A tyrosine borne on a helix stands out at this site on YtxJ, the bacillithiol system redox-active protein of Rhodothermus. The site also takes in charged helical residues, short loops and strands of mixed polar and nonpolar character. The binder is an antibody Fv, with each chain numbered sequentially rather than by an antibody convention. Every structure and binding effect described here is computed, not measured.

Target sequence: MRPEVPDLSLTPLTDEAGLEAALAHSYREPILLFKHSRWCGISHRVREDVLRVAAARSVPLYEVVVQTARPVSDAIARRLGIRHETPQAFVIYQGQVVFHASHYAITPDALNETLDQLDRACSSDG

Starting Fv: VH: EVQLVESGGGLVKPGGSLKLSCAASGFTFGVLQESWVRQTPEKRLEWVAMILPFIDKTYYPDSVKGRFTISRDNAKNTLYLQMSSLRSEDTAMYYCARQGPKRRKEYWGQGTLVTVSA VL: DIQMTQSPASQSASLGESVTITCLASQTIFIAVAWYQQKPGKSPQLLIYANDELLDGVPSRFSGSGSGTKFSFKISSLQAEDFVSYYCQQHYSYIYTFGGGTKLEIK

Here is the predicted structure of the unmutated complex.
């Protein structure tokens, strides 16, 4: 007997241990990390695009909601060395930020291009 | 096969400058993290420069910040380390290193020796 | 920068014995520790990352454990080729730092 749906692609980050687990998982496959603001219209619009990219490519998506997990949002800025903004999205692979963008610079084209380049690099390693 | 070959080391006086190069074959730079790591005569290892893929953000420890600059030329598939204001404590074997695309496999060169002496 | 304090600096042991090397981080690094082996005349080689994840091809006699600030690296059933140098390294910050190293010598 096996589950019909193995897991959901969206994982909420609510503490720093969760962030470290997400970064550790990025050693196995690329991940998406999204900073969401519930009070920001841009964040809601962009969030739908990020969700669609993650689902279409089966890439794990981790989300921090700034209003309920501000310490995690601050930890991301410290840990990755990239200034906090909302909305903000990251593509992370093997513990490294390979792409980040904020506001309307977060687009499906930018996310998909980055993920395509990672797929190409992983295929070429003999 | 992946190969990393460092060059540009040598003897330089304190206060001088050197530019190290790392030529890669078998992989393309710029897709994954690349670094310079040094090993002193006392066998201490020190990660002295890192450059992130795509966005080219760079990181340096306090020991070299402001004096060393990592850069890469993706067209030439070459990584560089520009060193300035060199000190005797910068004497070391300098390695370039690259994170591989398969699950944390790393590639290191054989190193190039930098000696800083009056 | 995050300081990694590695001990011991040198260790003697016999074939077939087990040894444990420790590293202390100056702040919590959760599980973000790596262990490297360096044979004489060669560049360092990564054996373990993220505390306990062995790279492909690394023998199972090597293991890592710990969390937070204290980490251990263990070699069980020592083989002749294991008597070389080992380094811990934190990869929590992009300013990676190494421990001082441990030279393992045969008795």
């Amino acid at each position: 007997m096996r589950p019909e749906v193995p897991d959901l692609s969206l994982t909420p980050l609510t503490d720093e241990a969760g962030l470290e687990a997400a970064l550790a998982h990025s050693y196995r496959e690329p991940i998406l990390l999204f900073k969401h603001s519930r009070w920001c219209g841009i964040s809601h619009r962009v969030r739908e695009d990020v969700l669609r990219v993650a689902a279409a490519r089966s890439v794990p998506l981790y989300e921090v909601v700034v209003q309920t997990a501000r310490p995690v949002s601050d930890a991301i800025a410290r840990r990755l060395g990239i200034r906090h903004e909302t909305p903000q999205a990251f593509v992370i692979y093997q513990g490294q930020v390979v792409f980040h963008a904020s506001h309307y610079a977060i687009t499906p084209d930018a996310l998909n291009e980055t993920l395509d380049q990672l797929d190409r690099a992983c295929s070429s390693d003999g | 096969e992946v190969q990393l070959v460092e060059s540009g080391g040598g003897l330089v006086k304190p206060g001088g400058s050197l530019k190290l190069s790392c030529a890669a074959s078998g992989f393309t730079f710029g897709v994954l993290q690349e670094s310079w790591v040094r090993q002193t005569p006392e066998k201490r290892l020190e990660w002295v420069a890192m450059i992130l893929p795509f966005i080219d953000k760079t990181y340096y420890p306090d020991s070299v910040k402001g004096r060393f600059t990592i850069s890469r030329d993706n067209a030439k598939n070459t990584l560089y380390l520009q060193m300035s204001s060199l000190r005797s404590e910068d004497t070391a074997m300098y390695y370039c290193a690259r994170q591989g695309p398969k699950r944390r496999k790393e590639y290191w060169g054989q190193g190039t020796l930098v000696t800083v002496s009056a | 920068d995050i300081q990694m304090t590695q001990s011991p600096a040198s260790q003697s042991a016999s074939l077939g014995e087990s040894v444990t090397i420790t590293c202390l981080a100056s702040q919590t690094i959760f599980i973000a520790v790596a262990w490297y082996q360096q044979k004489p005349g060669k560049s360092p080689q990564l054996l373990i990352y993220a505390n306990d994840e062995l790279l492909d091809g690394v023998p199972s006699r090597f293991s890592g454990s710990g969390s937070g600030t204290k980490f251990s690296f263990k070699i069980s059933s020592l083989q002749a080729e294991d008597f070389v140098s080992y380094y811990c390294q934190q990869h929590y910050s992009y300013i990676y730092t190494f421990g001082g190293g441990t030279k393992l010598e045969i008795k």

Step 1 applies heavy-chain L32Y + F54L to the starting design, the first incumbent, and predicted binding is weaker. The swaps add an aromatic ring to CDR-H1 and remove one from CDR-H2. Neither design is placed reliably on the target, so contacts cannot explain the difference.

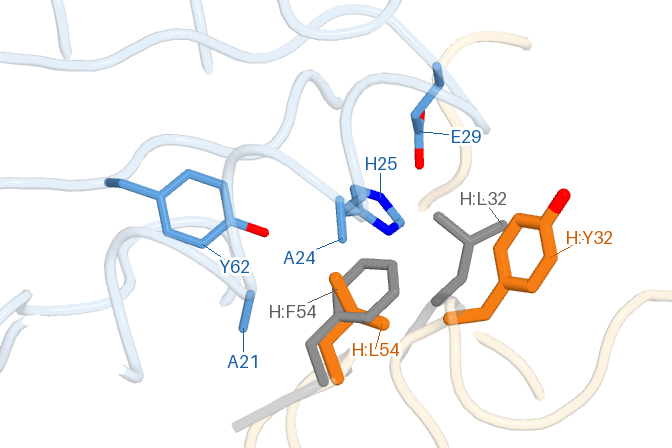
Heavy-chain L32Y + F54L near target A21, A24, H25, E29 and Y62, with the old binder laid onto the new pose, old side chains in gray, new ones in orange and target residues in blue. Throughout, dashed lines are the polar contacts of just the one model drawn; the discussion ignores those that don't recur across predictions.

Step 2, heavy-chain F27L + light-chain F30R, is disfavored by the calculation. CDR-H1 and CDR-L1 each give up a phenylalanine, for a smaller aliphatic and a positively charged side chain respectively. The binding mode is uncertain before and after, and the starting design stays.

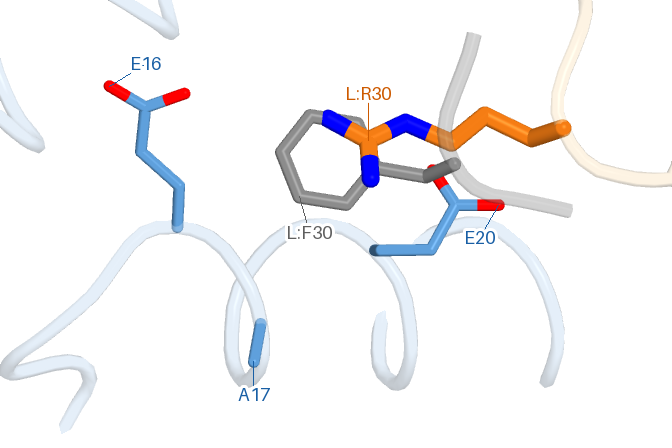
Light-chain F30R with target E16, A17 and E20.

In step 3, light-chain Y92T + Y96F is expected to reduce affinity. CDR-L3 loses a ring at one position and a hydroxyl at the other, but there is again no dependable pose from which to read a cause.

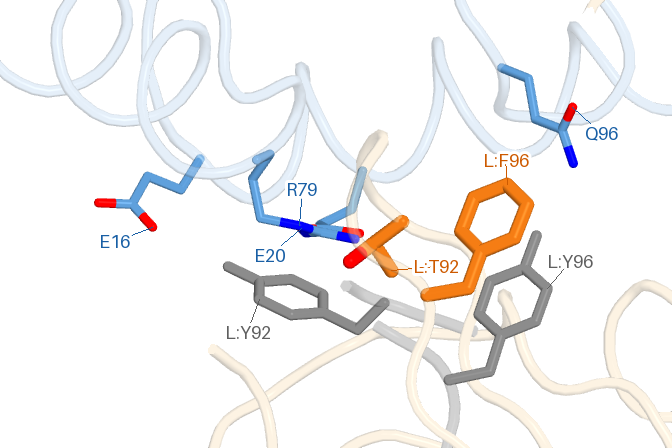
Light-chain Y92T + Y96F with target E16, E20, R79 and Q96.

Step 4 makes the single swap heavy-chain P101L, and predicted binding is far stronger. The Fv now takes a well-defined pose, in which the backbone of this CDR-H3 leucine hydrogen-bonds to target Y93 and Q94, and the residue rests against target A121 and D125. Proline restricts the backbone and has no amide hydrogen, so its removal plausibly lets the loop pair with the target, while leucine adds nonpolar reach. This variant becomes the incumbent.

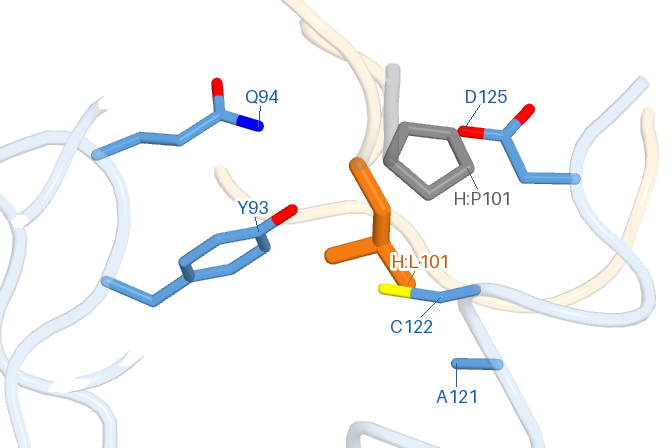
Heavy-chain P101L among target Y93, Q94, A121, C122 and D125.

Step 5, heavy-chain Y107R + light-chain S93W, is predicted to be very harmful. In the incumbent, heavy-chain Y107 in CDR-H3 has no lasting contact with the target, and light-chain S93 in CDR-L3 only grazes target R79, yet the variant can no longer be placed reliably. Lost loop support or crowding by tryptophan could be responsible, but the contacts do not settle it.

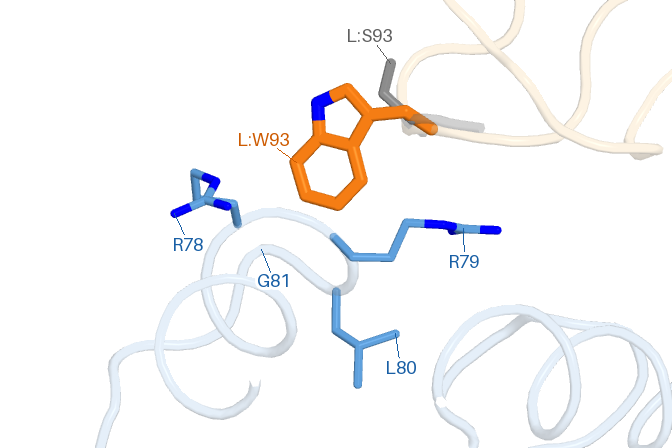
Light-chain S93W beside target R78, R79, L80 and G81.

With heavy-chain L32F + light-chain S93D in step 6, predicted binding is weaker. Heavy-chain L32 lies against target Y93 and Q94, whereas the phenylalanine meets target D125 instead. The light-chain aspartate, like the serine, hardly reaches target R79 despite its complementary charge. Heavy-chain Y59 gains a hydrogen bond to the backbone of target L80, but heavy-chain Q99 loses its bonds to target Q94 and Q96, which may be the greater cost.

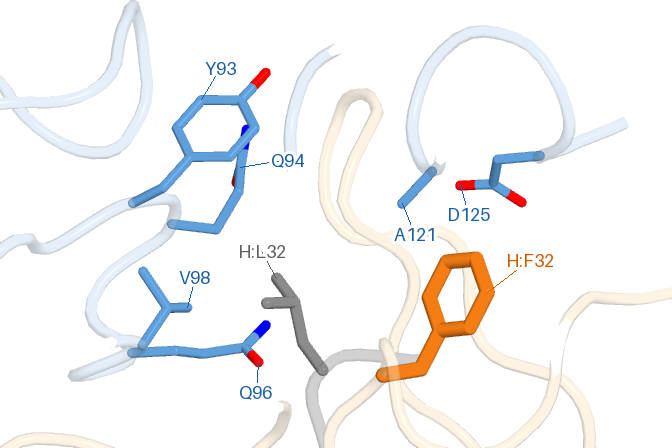
Heavy-chain L32F with target Y93, Q94, Q96, V98, A121 and D125.

Step 7 introduces light-chain F30P + Y49R, which the calculation disfavors. Light-chain F30 covers target E16 and E20, while the proline touches target A24. At light-chain framework position 49, packing against target Y27 gives way to hydrogen bonds with that residue's backbone and with target Y93. The whole pose moves, bringing heavy-chain V31 onto target Q117, L118 and A121 and drawing heavy-chain I55 off target V98 and H100. The new contacts apparently do not repay the lost packing.

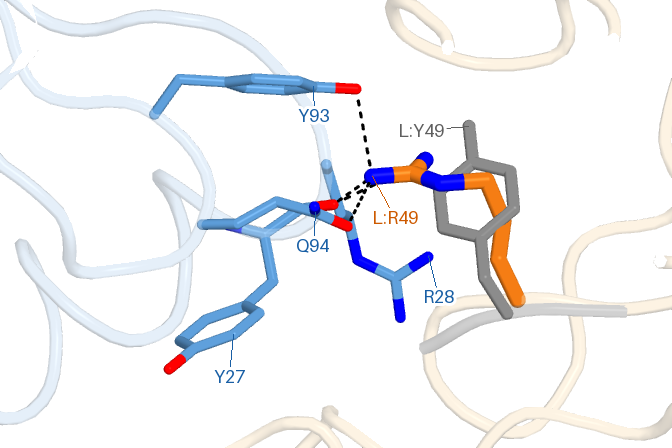
Light-chain Y49R near target Y27, R28, Y93 and Q94, with the old binder laid onto the new pose.

In step 8, light-chain A50G + Y92K is expected to reduce affinity sharply. Light-chain A50 in CDR-L2 merely brushes target Y27, but light-chain Y92 in CDR-L3 packs against target E20 and R79 and bonds to the latter through its own backbone. The variant has no trustworthy pose. Trading the ring for a positive charge beside an arginine is a likely cause, although glycine may also loosen CDR-L2.

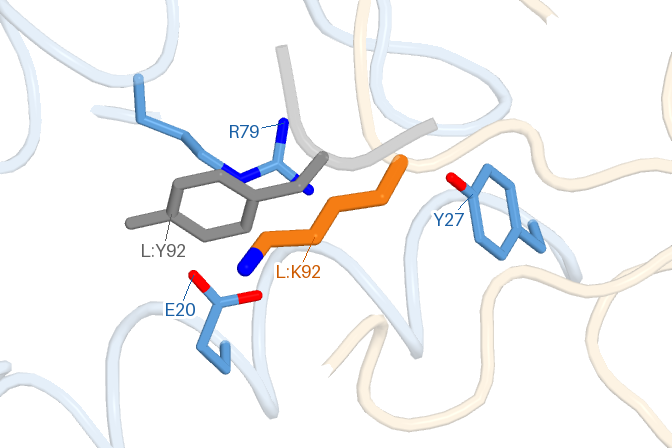
Light-chain Y92K with target E20, Y27 and R79.

Step 9, heavy-chain L101M, is expected to enhance affinity. Methionine keeps the backbone hydrogen bonds to target Y93 and Q94 and adds another to target D125. Its packing extends beyond target A121 and D125 to include Y93 and C122. The longer, unbranched side chain probably fits better between the target's strand and helix, and the swap is carried forward.

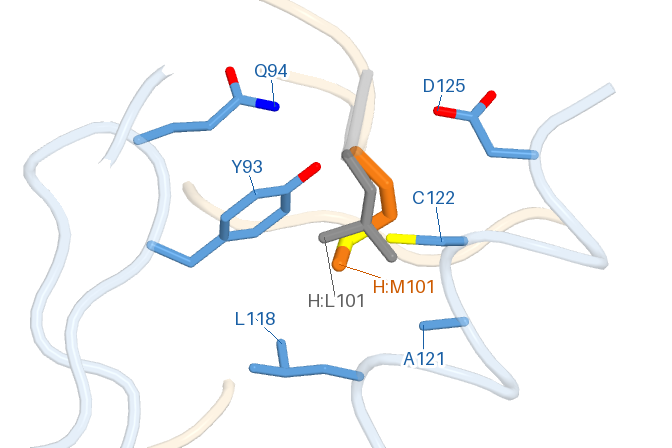
Heavy-chain L101M among target Y93, Q94, L118, A121, C122 and D125.

In step 10, heavy-chain F29S + R104Y is predicted to be helpful. Heavy-chain F29 in CDR-H1 makes only glancing contact with target S124, and serine makes none that persists. In CDR-H3, heavy-chain R104 leans on target Y27 and bonds through its backbone to target Q94, while the tyrosine packs against both. A neutral ring may suit this surface, which lies next to target R28, but neither swap is tested alone. Both enter the incumbent.

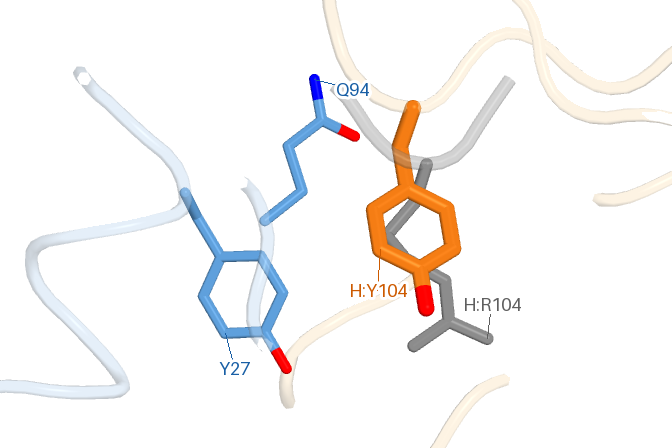
Heavy-chain R104Y with target Y27 and Q94.

Step 11, heavy-chain Y104V + light-chain Y94V, leaves predicted binding about the same. The heavy-chain valine still touches target Y27 but no longer packs against Q94. In CDR-L3, light-chain Y94 contacts target L80 and Q96 and hydrogen-bonds to the backbone of target G95 and V97, whereas valine simply sits against target L80 and G81. New hydrogen bonds from heavy-chain Y59 to target G81 and from light-chain H91 to target R79 may compensate. Neither ring appears essential, though the incumbent retains both.

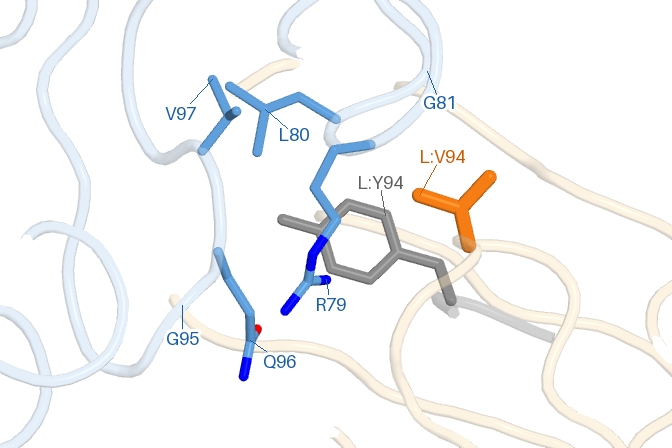
Light-chain Y94V with target R79, L80, G81, G95, Q96 and V97.

Step 12 tests heavy-chain L32F alone, and it is predicted to be harmful. Leucine contacts target Y93, Q94 and Q96; phenylalanine exchanges Q94 for target V98. Heavy-chain Q33 and L52 also lose their hold on target Q96, although heavy-chain T28 and F54 gain contacts with target S124 and L118 respectively. In line with step 6, the larger ring seems to disturb the network around target Q94 and Q96.

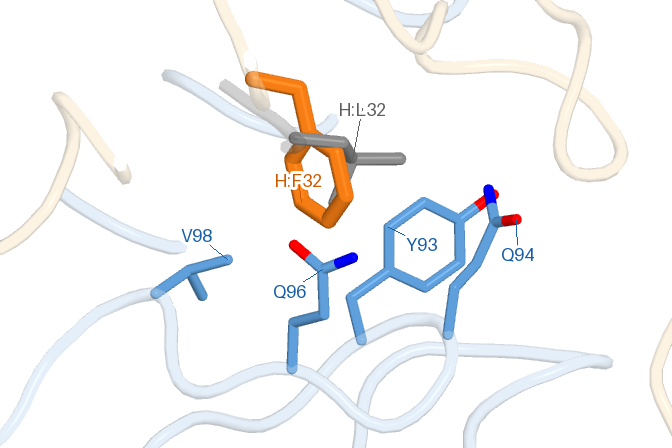
Heavy-chain L32F with target Y93, Q94, Q96 and V98.

Light-chain Y49W, in step 13, is predicted to be harmless but brings no clear gain. Tryptophan preserves the packing against target Y27 and adds a hydrogen bond to it, while light-chain H91 loses its own bond to the same residue. These changes may roughly cancel, and the incumbent keeps its tyrosine.

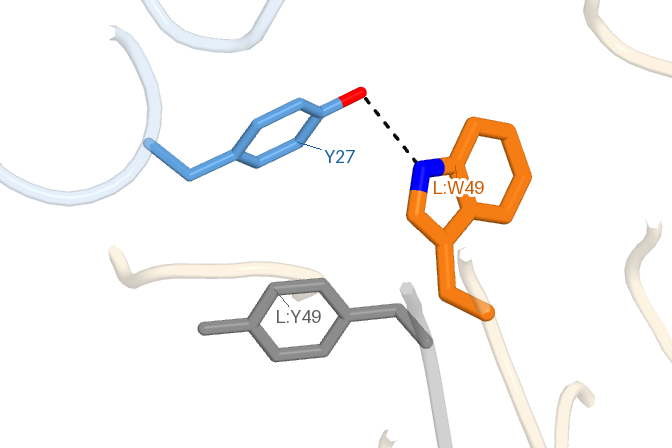
Light-chain Y49W beside target Y27.

Step 14 pairs heavy-chain E106I + light-chain A32N and is favored by the calculation. Heavy-chain position 106 in CDR-H3 has no stable target contact in either form. Light-chain A32 in CDR-L1 has none either, but asparagine, whose amide can both donate and accept, hydrogen-bonds to target E20 and R79. Heavy-chain R103 also engages target Y27, close to the like charge of target R28, while heavy-chain M101 loses its backbone bond to target Y93. The asparagine offers the most direct explanation, but an indirect effect of the isoleucine on CDR-H3 cannot be excluded. Both swaps are kept.

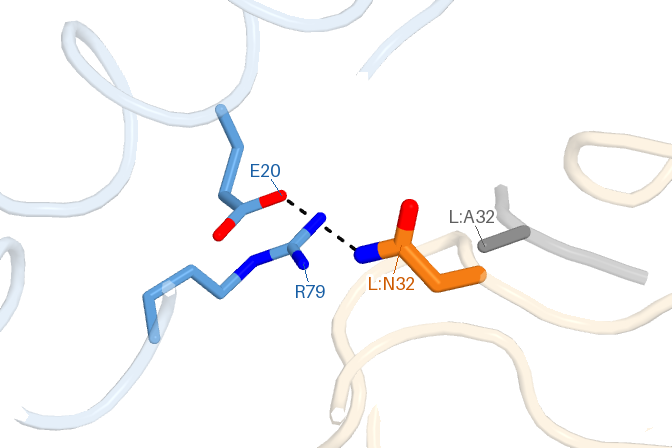
Light-chain A32N with target E20 and R79.

In step 15, heavy-chain R103N + light-chain N32F has little effect on predicted affinity. The heavy-chain asparagine gives up contact with target Y27 and R28, which also removes the close approach of like charges. The light-chain phenylalanine replaces hydrogen bonds to target E20 and R79 with packing against target L23, A24 and Y27. Nonpolar contact and relief of repulsion may balance the losses, and the incumbent stands.

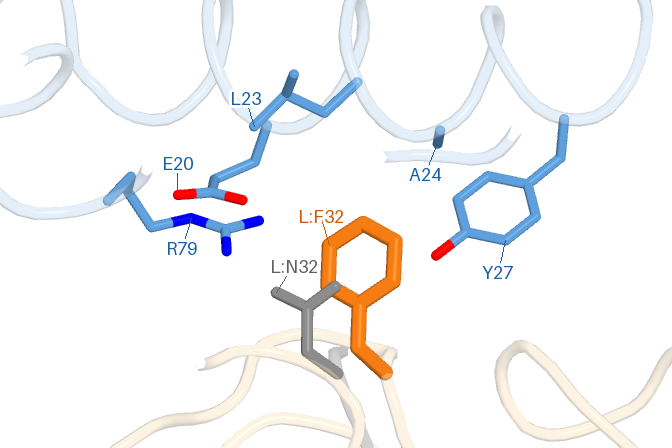
Light-chain N32F with target E20, L23, A24, Y27 and R79.

The best design overall is that of step 14, which differs from the start by heavy-chain F29S + P101M + R104Y + E106I and light-chain A32N. Its predicted binding is far stronger than that of the starting Fv, and its interface is modelled with confidence.

Final Fv: VH: EVQLVESGGGLVKPGGSLKLSCAASGFTSGVLQESWVRQTPEKRLEWVAMILPFIDKTYYPDSVKGRFTISRDNAKNTLYLQMSSLRSEDTAMYYCARQGMKRYKIYWGQGTLVTVSA VL: DIQMTQSPASQSASLGESVTITCLASQTIFINVAWYQQKPGKSPQLLIYANDELLDGVPSRFSGSGSGTKFSFKISSLQAEDFVSYYCQQHYSYIYTFGGGTKLEIK

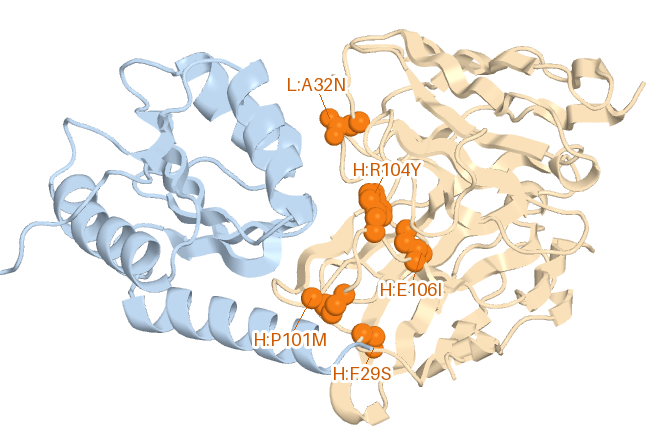
The whole final complex, with the target in pale blue, the binder in pale orange and side chains that differ from the start as orange spheres.

The predictions favor, above all, a flexible nonpolar residue at heavy-chain 101, methionine ahead of leucine, with its backbone bonded near target Q94 and its side chain against target Y93, A121 and C122. They prefer leucine at heavy-chain 32, where it joins heavy-chain Q33 and Q99 around target Q96. Heavy-chain F54 and I55 supply nonpolar cover near target V98, though neither is tested alone. Target Y27 is met by an aromatic ring at light-chain 49, either tyrosine or tryptophan, and by an uncharged residue at heavy-chain 104. Around target E20 and R79, the favored design keeps light-chain F30 and Y92 and adds a hydrogen-bonding asparagine at light-chain 32, where phenylalanine does about as well when paired with heavy-chain R103N.

The calculation argues most directly against proline at heavy-chain 101 and phenylalanine at heavy-chain 32. On the evidence of paired swaps only, it also discourages replacing the rings at light-chain 30, 49 and 92 or heavy-chain 107, whether with positive charges or, at light-chain 30 and 92, with small residues, and placing tryptophan at light-chain 93.